Nanobody design review: a Marinobacter YHS domain protein

The nanobody covers a largely helical surface of a YHS domain-containing (seleno)protein from Marinobacter, where aromatic and aliphatic side chains lie among a few charged ones.

Target sequence: MGVTWRFASAENRAKFETNPEAYAPVYGGYCAWAVSQGYLAKGDPKHWTVRDGKLYLNYNQDIQDRWLADTENFIRLGNENWPAVLER

Starting nanobody: QVQLVESGGGLVQAGGSLRLSCAASGSSISIYVMGWYRQAPGKQRDFLAVINVGGTITYADSVKGRFTISRDNAKNTAYLQMNSLKVEDTAVYYCAATDFTEEITDYWGQGTQVTVSS

This is the structural model for those sequences.
Amino acid sequence: MGVTWRFASAENRAKFETNPEAYAPVYGGYCAWAVSQGYLAKGDPKHWTVRDGKLYLNYNQDIQDRWLADTENFIRLGNENWPAVLER
Amino acid sequence: QVQLVESGGGLVQAGGSLRLSCAASGSSISIYVMGWYRQAPGKQRDFLAVINVGGTITYADSVKGRFTISRDNAKNTAYLQMNSLKVEDTAVYYCAATDFTEEITDYWGQGTQVTVSS
Repeated sequence: MGVTWRFASAENRAKFETNPEAYAPVYGGYCAWAVSQGYLAKGDPKHWTVRDGKLYLNYNQDIQDRWLADTENFIRLGNENWPAVLER
Repeated sequence: QVQLVESGGGLVQAGGSLRLSCAASGSSISIYVMGWYRQAPGKQRDFLAVINVGGTITYADSVKGRFTISRDNAKNTAYLQMNSLKVEDTAVYYCAATDFTEEITDYWGQGTQVTVSS
């Protein structure tokens, strides 16, 4: 089963297909909420969010909803933890 | 593995305060990210606050300045101090412990009702 992407519009999908490097997931594709908490967990491409031109993945729907409830703070924390969180 | 029981809910007038407790058993909370959430009827569950293992805290904007999360690992308990309560804070409040060992696993309590009257 391949990865399934969800785009907000046909325009966003066309932009992705033309320049996929611009849509590489932040945090190396790890779960954005987990990174905000100082941990690594798989990001699931089915649980994507595009915000300010950046692609974020989350672990599942419940985690994505949690992250979306305060996206600005979780992005701030995630950016503070990345890439140092890779050192374990 | 860990079992969580919330307490401290009840009926309170707008402007009042409540302190919720989340007592854990079966495992130490020292290894979990602890969080508080709430759900009003017919709505999705809302994030309120989390405190990670290292003590870093995040609040939802809607409760920042009014709610305070804390943990006491020696008592195996997490807390939510709720001040300046509003009618829109009426919900069932849930505590969760999140484990990141291999996959993200949440352990939830059964919830405690908070009702804020005008």

Numbering runs sequentially along each chain and follows no antibody scheme. All structures and binding outcomes here come from prediction, and none is measured.

In the starting design, CDR3 lies against target W33, A34, Q37, I63 and R66 in helices and Y39, A41 and Y59 in loops. Binder V33 in CDR1 also meets target Q37 and Y39, while the framework and CDR2 reach target R66, A69, F74 and L77. Each variant is built on the parent, the best design up to that point, and compared with it. Replacements are always in the binder.

1. D106T in CDR3 is predicted to weaken binding. The aspartate forms a salt bridge with target R66. Threonine hydrogen bonds to that arginine and rests against it, and binder T98 gains a hydrogen bond to it too. These neutral contacts apparently fall short of the charge pair, and the starting design remains the parent.

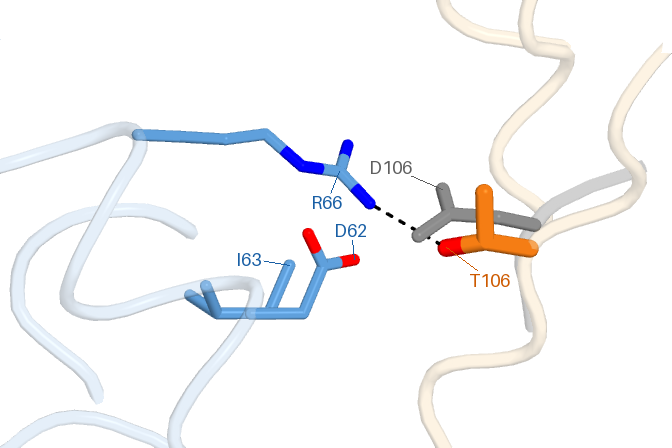
D106T beside target D62, I63 and R66, with the old side chain gray, the new one orange and target residues blue, as in all close-ups. Dashes in these pictures mark polar contacts in a single prediction; some don't hold up in repeat predictions, and the text doesn't count them.

2. With T58F in CDR2, computed binding goes up. Threonine touches target F74 and L77, whereas phenylalanine keeps L77, leaves F74 and reaches Q37 and N81. Binder V50 now meets target Q37, and binder Y59 and D61 gain backbone hydrogen bonds to target R76 and N73, respectively. The gain may come both from the ring's broader surface and from the way its neighbours settle. This variant becomes the parent.

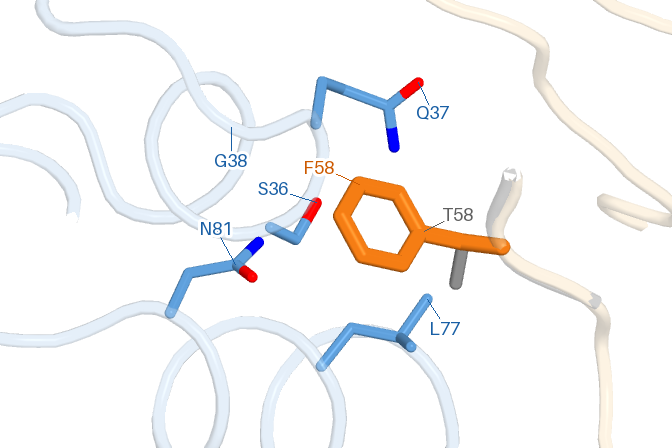
T58F with target Q37, L77 and N81, the old binder laid onto the new pose.

3. N52I, also in CDR2, lowers computed binding. Both side chains lie against target Y39, but only asparagine hydrogen bonds to the backbone of target Q37. Isoleucine has no polar group to offer there, which probably accounts for the loss, even though binder D106 is no longer close to the like charge of target D62.

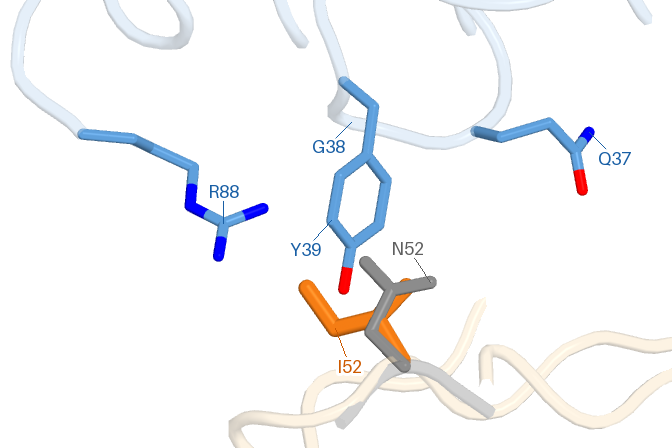
N52I near target Q37, G38, Y39 and R88.

4. Predicted binding weakens with F58H in CDR2. Histidine stays on target L77 and hydrogen bonds to N81, but gives up the parent's contact with target Q37. In this pose, the new polar bond seems to be worth less than the packing of the larger, more hydrophobic ring. The parent keeps F58.

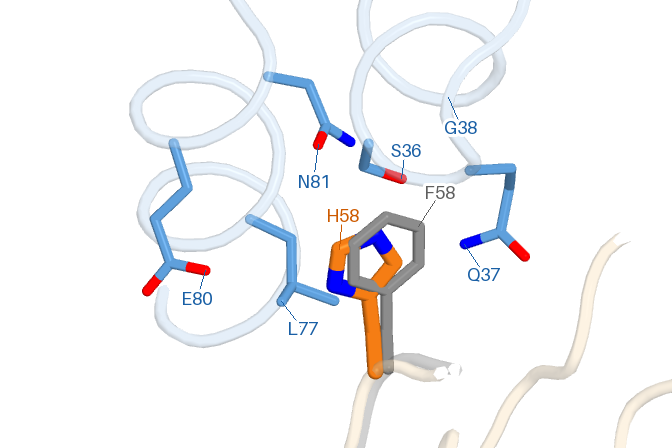
F58H among target Q37, L77, E80 and N81.

5. F100L in CDR3 sends computed binding sharply down. Phenylalanine lies against target W33, A34, Q37 and Y39, and leucine retains all but Q37. Elsewhere, binder N52 and V53 lose their contacts with target Y39, and framework Q44 leaves target A69. A flat ring probably fits this aromatic patch better than a branched chain and may help hold CDR2 in place.

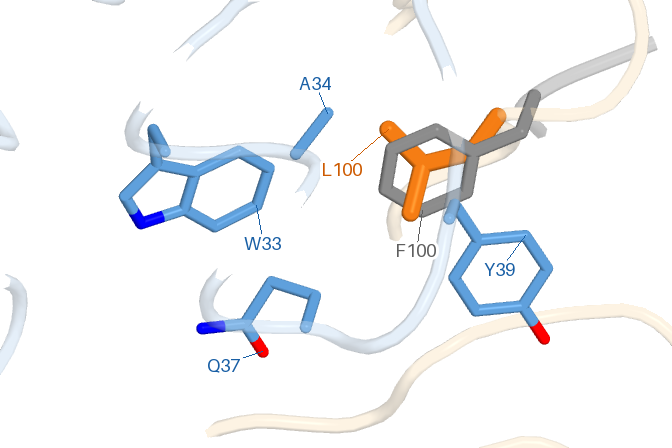
F100L with target W33, A34, Q37 and Y39.

6. F100I is predicted to weaken binding greatly. The variant cannot be placed reliably on the target, so there are no new contacts to interpret. Isoleucine is strongly hydrophobic, which suggests that hydrophobicity alone cannot replace the ring's fit against target W33 and Y39.

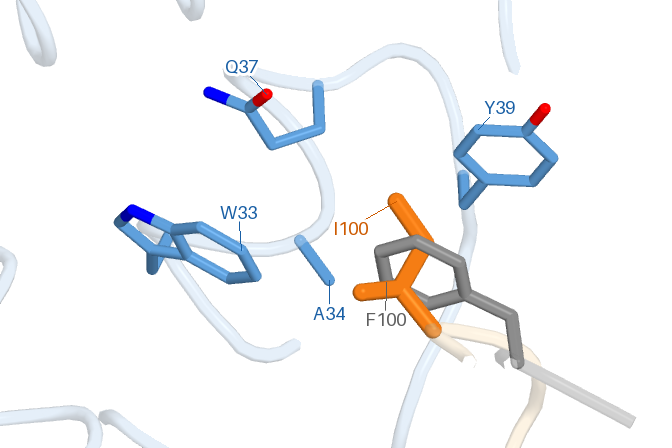
F100I alongside target W33, A34, Q37 and Y39.

7. Computed binding falls steeply with F100V. Here too the binder's position is uncertain. Valine is shorter still and branches next to the backbone, so it probably cannot span the patch that phenylalanine covers.

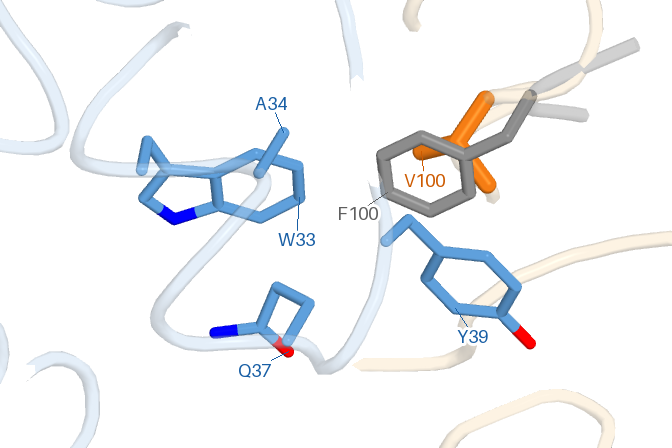
F100V shown with target W33, A34, Q37 and Y39.

8. V53M in CDR2 brings a large drop in predicted binding. Methionine preserves valine's backbone hydrogen bond to target Y39 and adds packing against that tyrosine, while binder F58 loses touch with target N81. The longer side chain may disturb how CDR2 sits, but these modest changes do not explain the size of the drop.

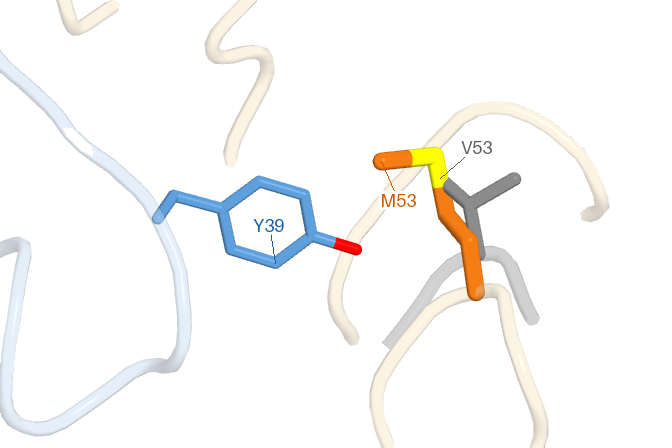
V53M next to target Y39.

9. V53P is expected to weaken binding severely. The backbone hydrogen bond to target Y39 disappears, and proline only grazes that residue. Proline lacks a backbone NH and restricts the shape of the loop, either of which could cost the bond. V53 stays.

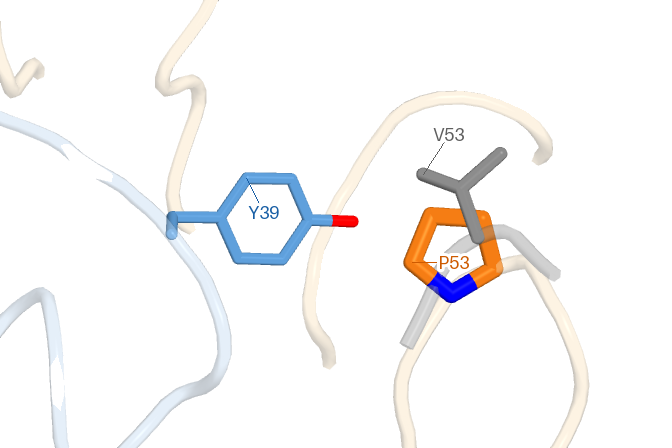
V53P with target Y39.

10. With I104F in CDR3, computed binding goes far down. The parent's isoleucine nestles among target W33, A41, Y59 and I63, while the variant has no dependable bound arrangement. This hydrophobic site plausibly has room for a compact, branched side chain but too little for a rigid ring.

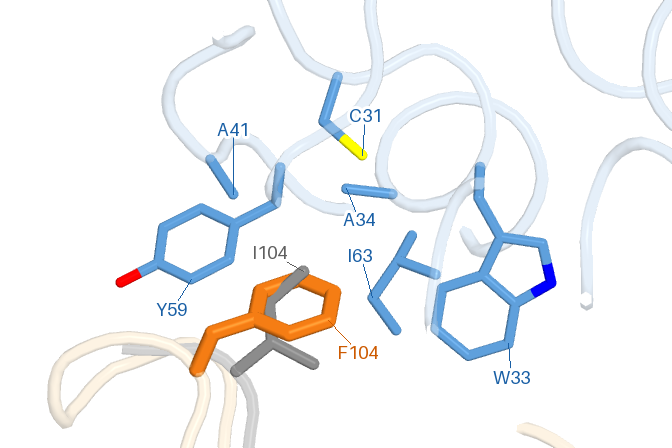
I104F among target C31, W33, A34, A41, Y59 and I63.

11. D106Q in CDR3 greatly reduces predicted binding. The parent's aspartate pairs with target R66 despite lying near the negative charge of target D62, and glutamine yields no trustworthy pose. Together with D106T, this suggests that the salt bridge outweighs the nearby repulsion. The contacts do not show why glutamine costs more than threonine, which is also tested on a different parent.

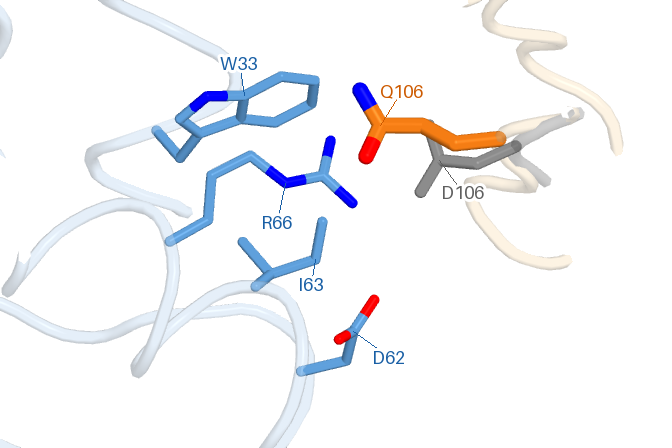
D106Q laid onto the earlier design's pose, with target W33, D62, I63 and R66.

12. F100Q in CDR3 is predicted to weaken binding by a wide margin. No reliable complex emerges. A flexible, polar amide is presumably a poor match for target W33, A34 and Y39, and as with the aliphatic replacements, the missing ring is the likely cause.

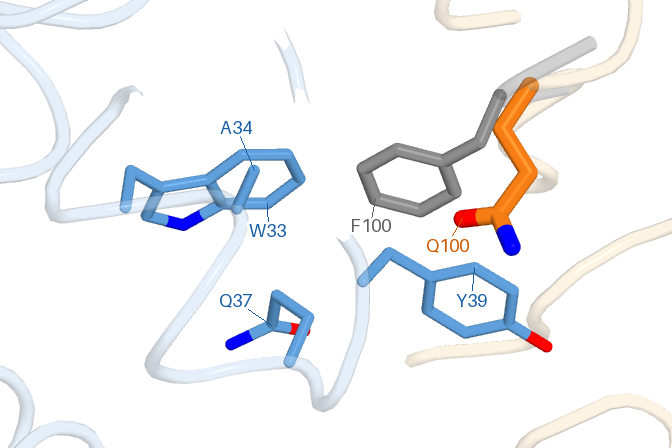
F100Q laid onto the earlier design's pose, with target W33, A34, Q37 and Y39.

13. Computed binding goes down with V33I in CDR1. In this parent valine touches target Y39, and isoleucine reaches Q37 as well. Binder F58 gains a contact with target G38, but binder F100 loses its own with Q37. The extra methyl group may compete with F100 for space, so that one contact comes at the expense of a more useful one.

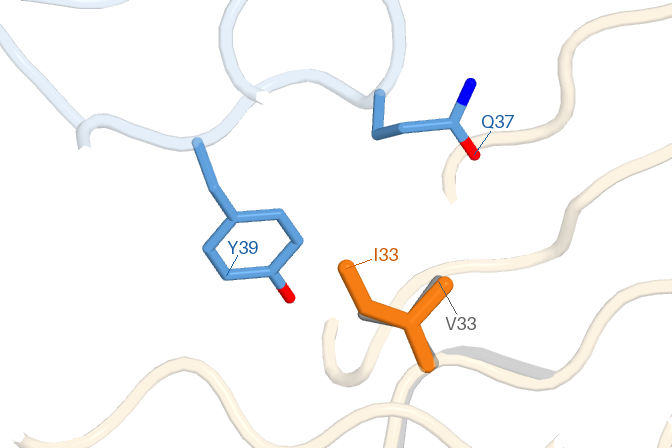
V33I beside target Q37 and Y39.

14. T98R/F100Y/E103D, all in CDR3, lowers predicted binding drastically. In the parent, T98 rests on target W33, F100 covers the aromatic patch, and E103 hydrogen bonds to target Y59. The variant adopts a different pose. Its R98 and Y100 both lie against target L68, with R98 hydrogen bonding to that residue's backbone and Y100 to target D65, while D103 meets target F7. All three positions abandon their original partners, and no single replacement can be blamed. None is kept.

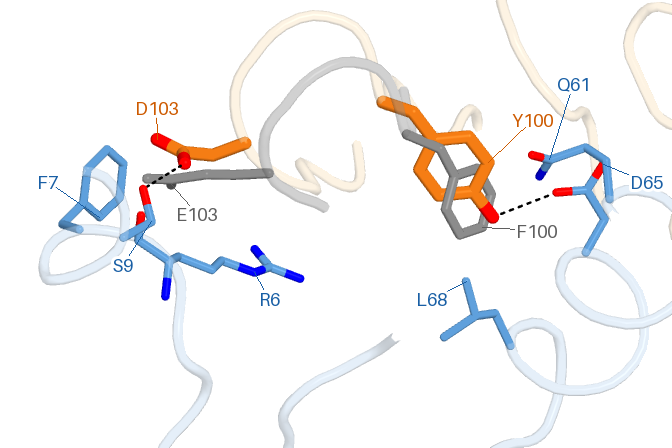
F100Y and E103D with target F7, D65 and L68, the old binder laid onto the new pose.

15. Y59S in the binder's CDR2 is predicted to weaken binding. The backbone hydrogen bond to target R76 survives. Like charges also move apart, binder K64 from target R76 and binder D106 from target D62, which would ordinarily help. The contacts therefore leave this result unexplained, and the tyrosine stays.

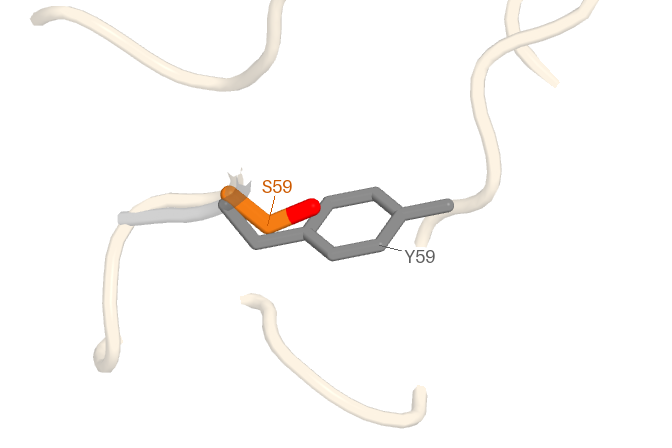
Binder Y59S, with no target residue close enough to be drawn.

16. E103G in CDR3 is predicted to strengthen binding. Glutamate lies against target Y59 and hydrogen bonds to it, whereas glycine only brushes target A41 and Y59, so direct contacts do not account for the gain. Glycine may let the loop relax between binder F100 and I104, or spare the cost of partly burying a charge. The new parent carries T58F/E103G.

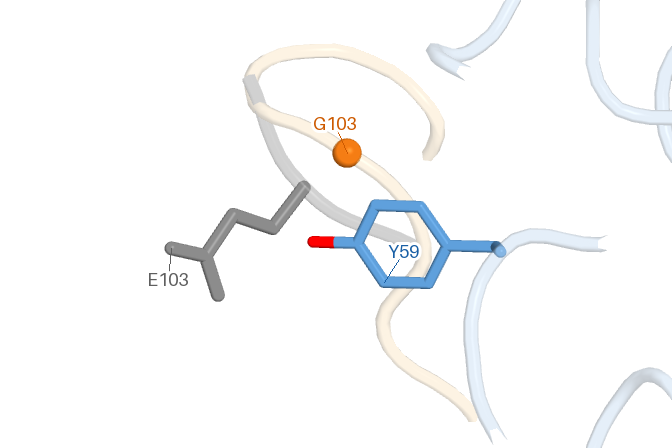
E103G next to target Y59.

17. With T56D/I57T/F58S in CDR2, computed binding goes up. The pose shifts, and positions 56 and 57, previously without lasting contacts, join the interface: D56 rests on target L77, and T57 makes a backbone hydrogen bond to target N73. Where F58 touches target Q37, L77 and N81, S58 meets target D70 and F74 and hydrogen bonds to N73. Binder V33 gains target W33 and Q37, and framework Y37 gains a hydrogen bond to target R66. In exchange, binder Q44, F47 and V50 lose their contacts with target A69, L77 and Q37, respectively. The more polar segment seems to suit a different seating along the helix, though the credit belongs to the replacements as a group. They are all carried forward.

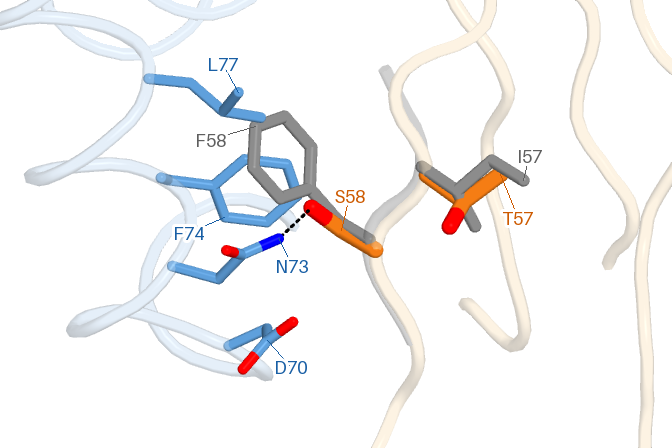
F58S and I57T with target D70, N73, F74 and L77, the old binder laid onto the new pose.

Variant 17 is the best design overall. It differs from the start by T56D/I57T/T58S/E103G, its predicted binding is far stronger, and its interface is modelled with confidence.

Final nanobody: QVQLVESGGGLVQAGGSLRLSCAASGSSISIYVMGWYRQAPGKQRDFLAVINVGGDTSYADSVKGRFTISRDNAKNTAYLQMNSLKVEDTAVYYCAATDFTEGITDYWGQGTQVTVSS

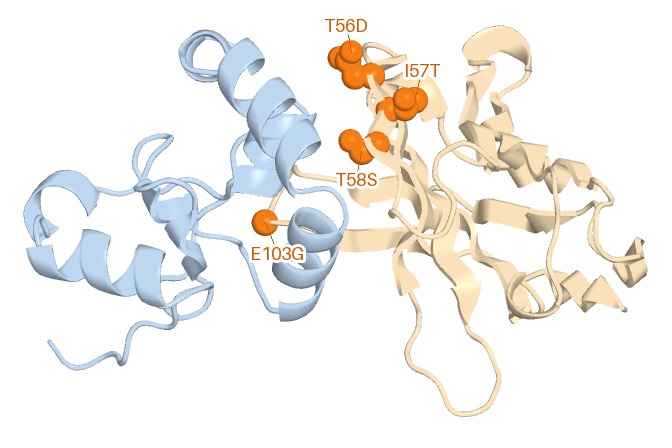
The whole final complex, with the target pale blue, the binder pale orange and the side chains that differ from the start as orange spheres.

Against this target, the predictions favor a CDR3 with three well-matched side chains: phenylalanine at 100 on target W33, A34, Q37 and Y39, a compact isoleucine at 104 among target W33, A41, Y59 and I63, and a negatively charged aspartate at 106 opposite target R66. Glycine is preferred to glutamate at binder position 103. Framework Y37 and F47 cover target R66, A69 and F74, and binder K64 pairs with target D70, although no variant tests these positions.

Near target Q37 and Y39, the predictions favor keeping the binder's small valines at 33 and 53 and its asparagine at 52. Along the target helix bearing N73, F74 and L77, phenylalanine at binder position 58 does better than threonine or histidine, but the polar D56/T57/S58 combination does better still in a shifted pose, so this stretch is best judged as a unit. Tyrosine is preferred to serine at binder position 59.

The changes to avoid, by these predictions, are aliphatic or amide side chains at binder position 100, extra bulk at 33, 53 or 104, proline at 53, and loss of the charge at 106. An added contact is a poor guide by itself: V33I and V53M each gain one while another binder residue loses one, and both lower computed binding.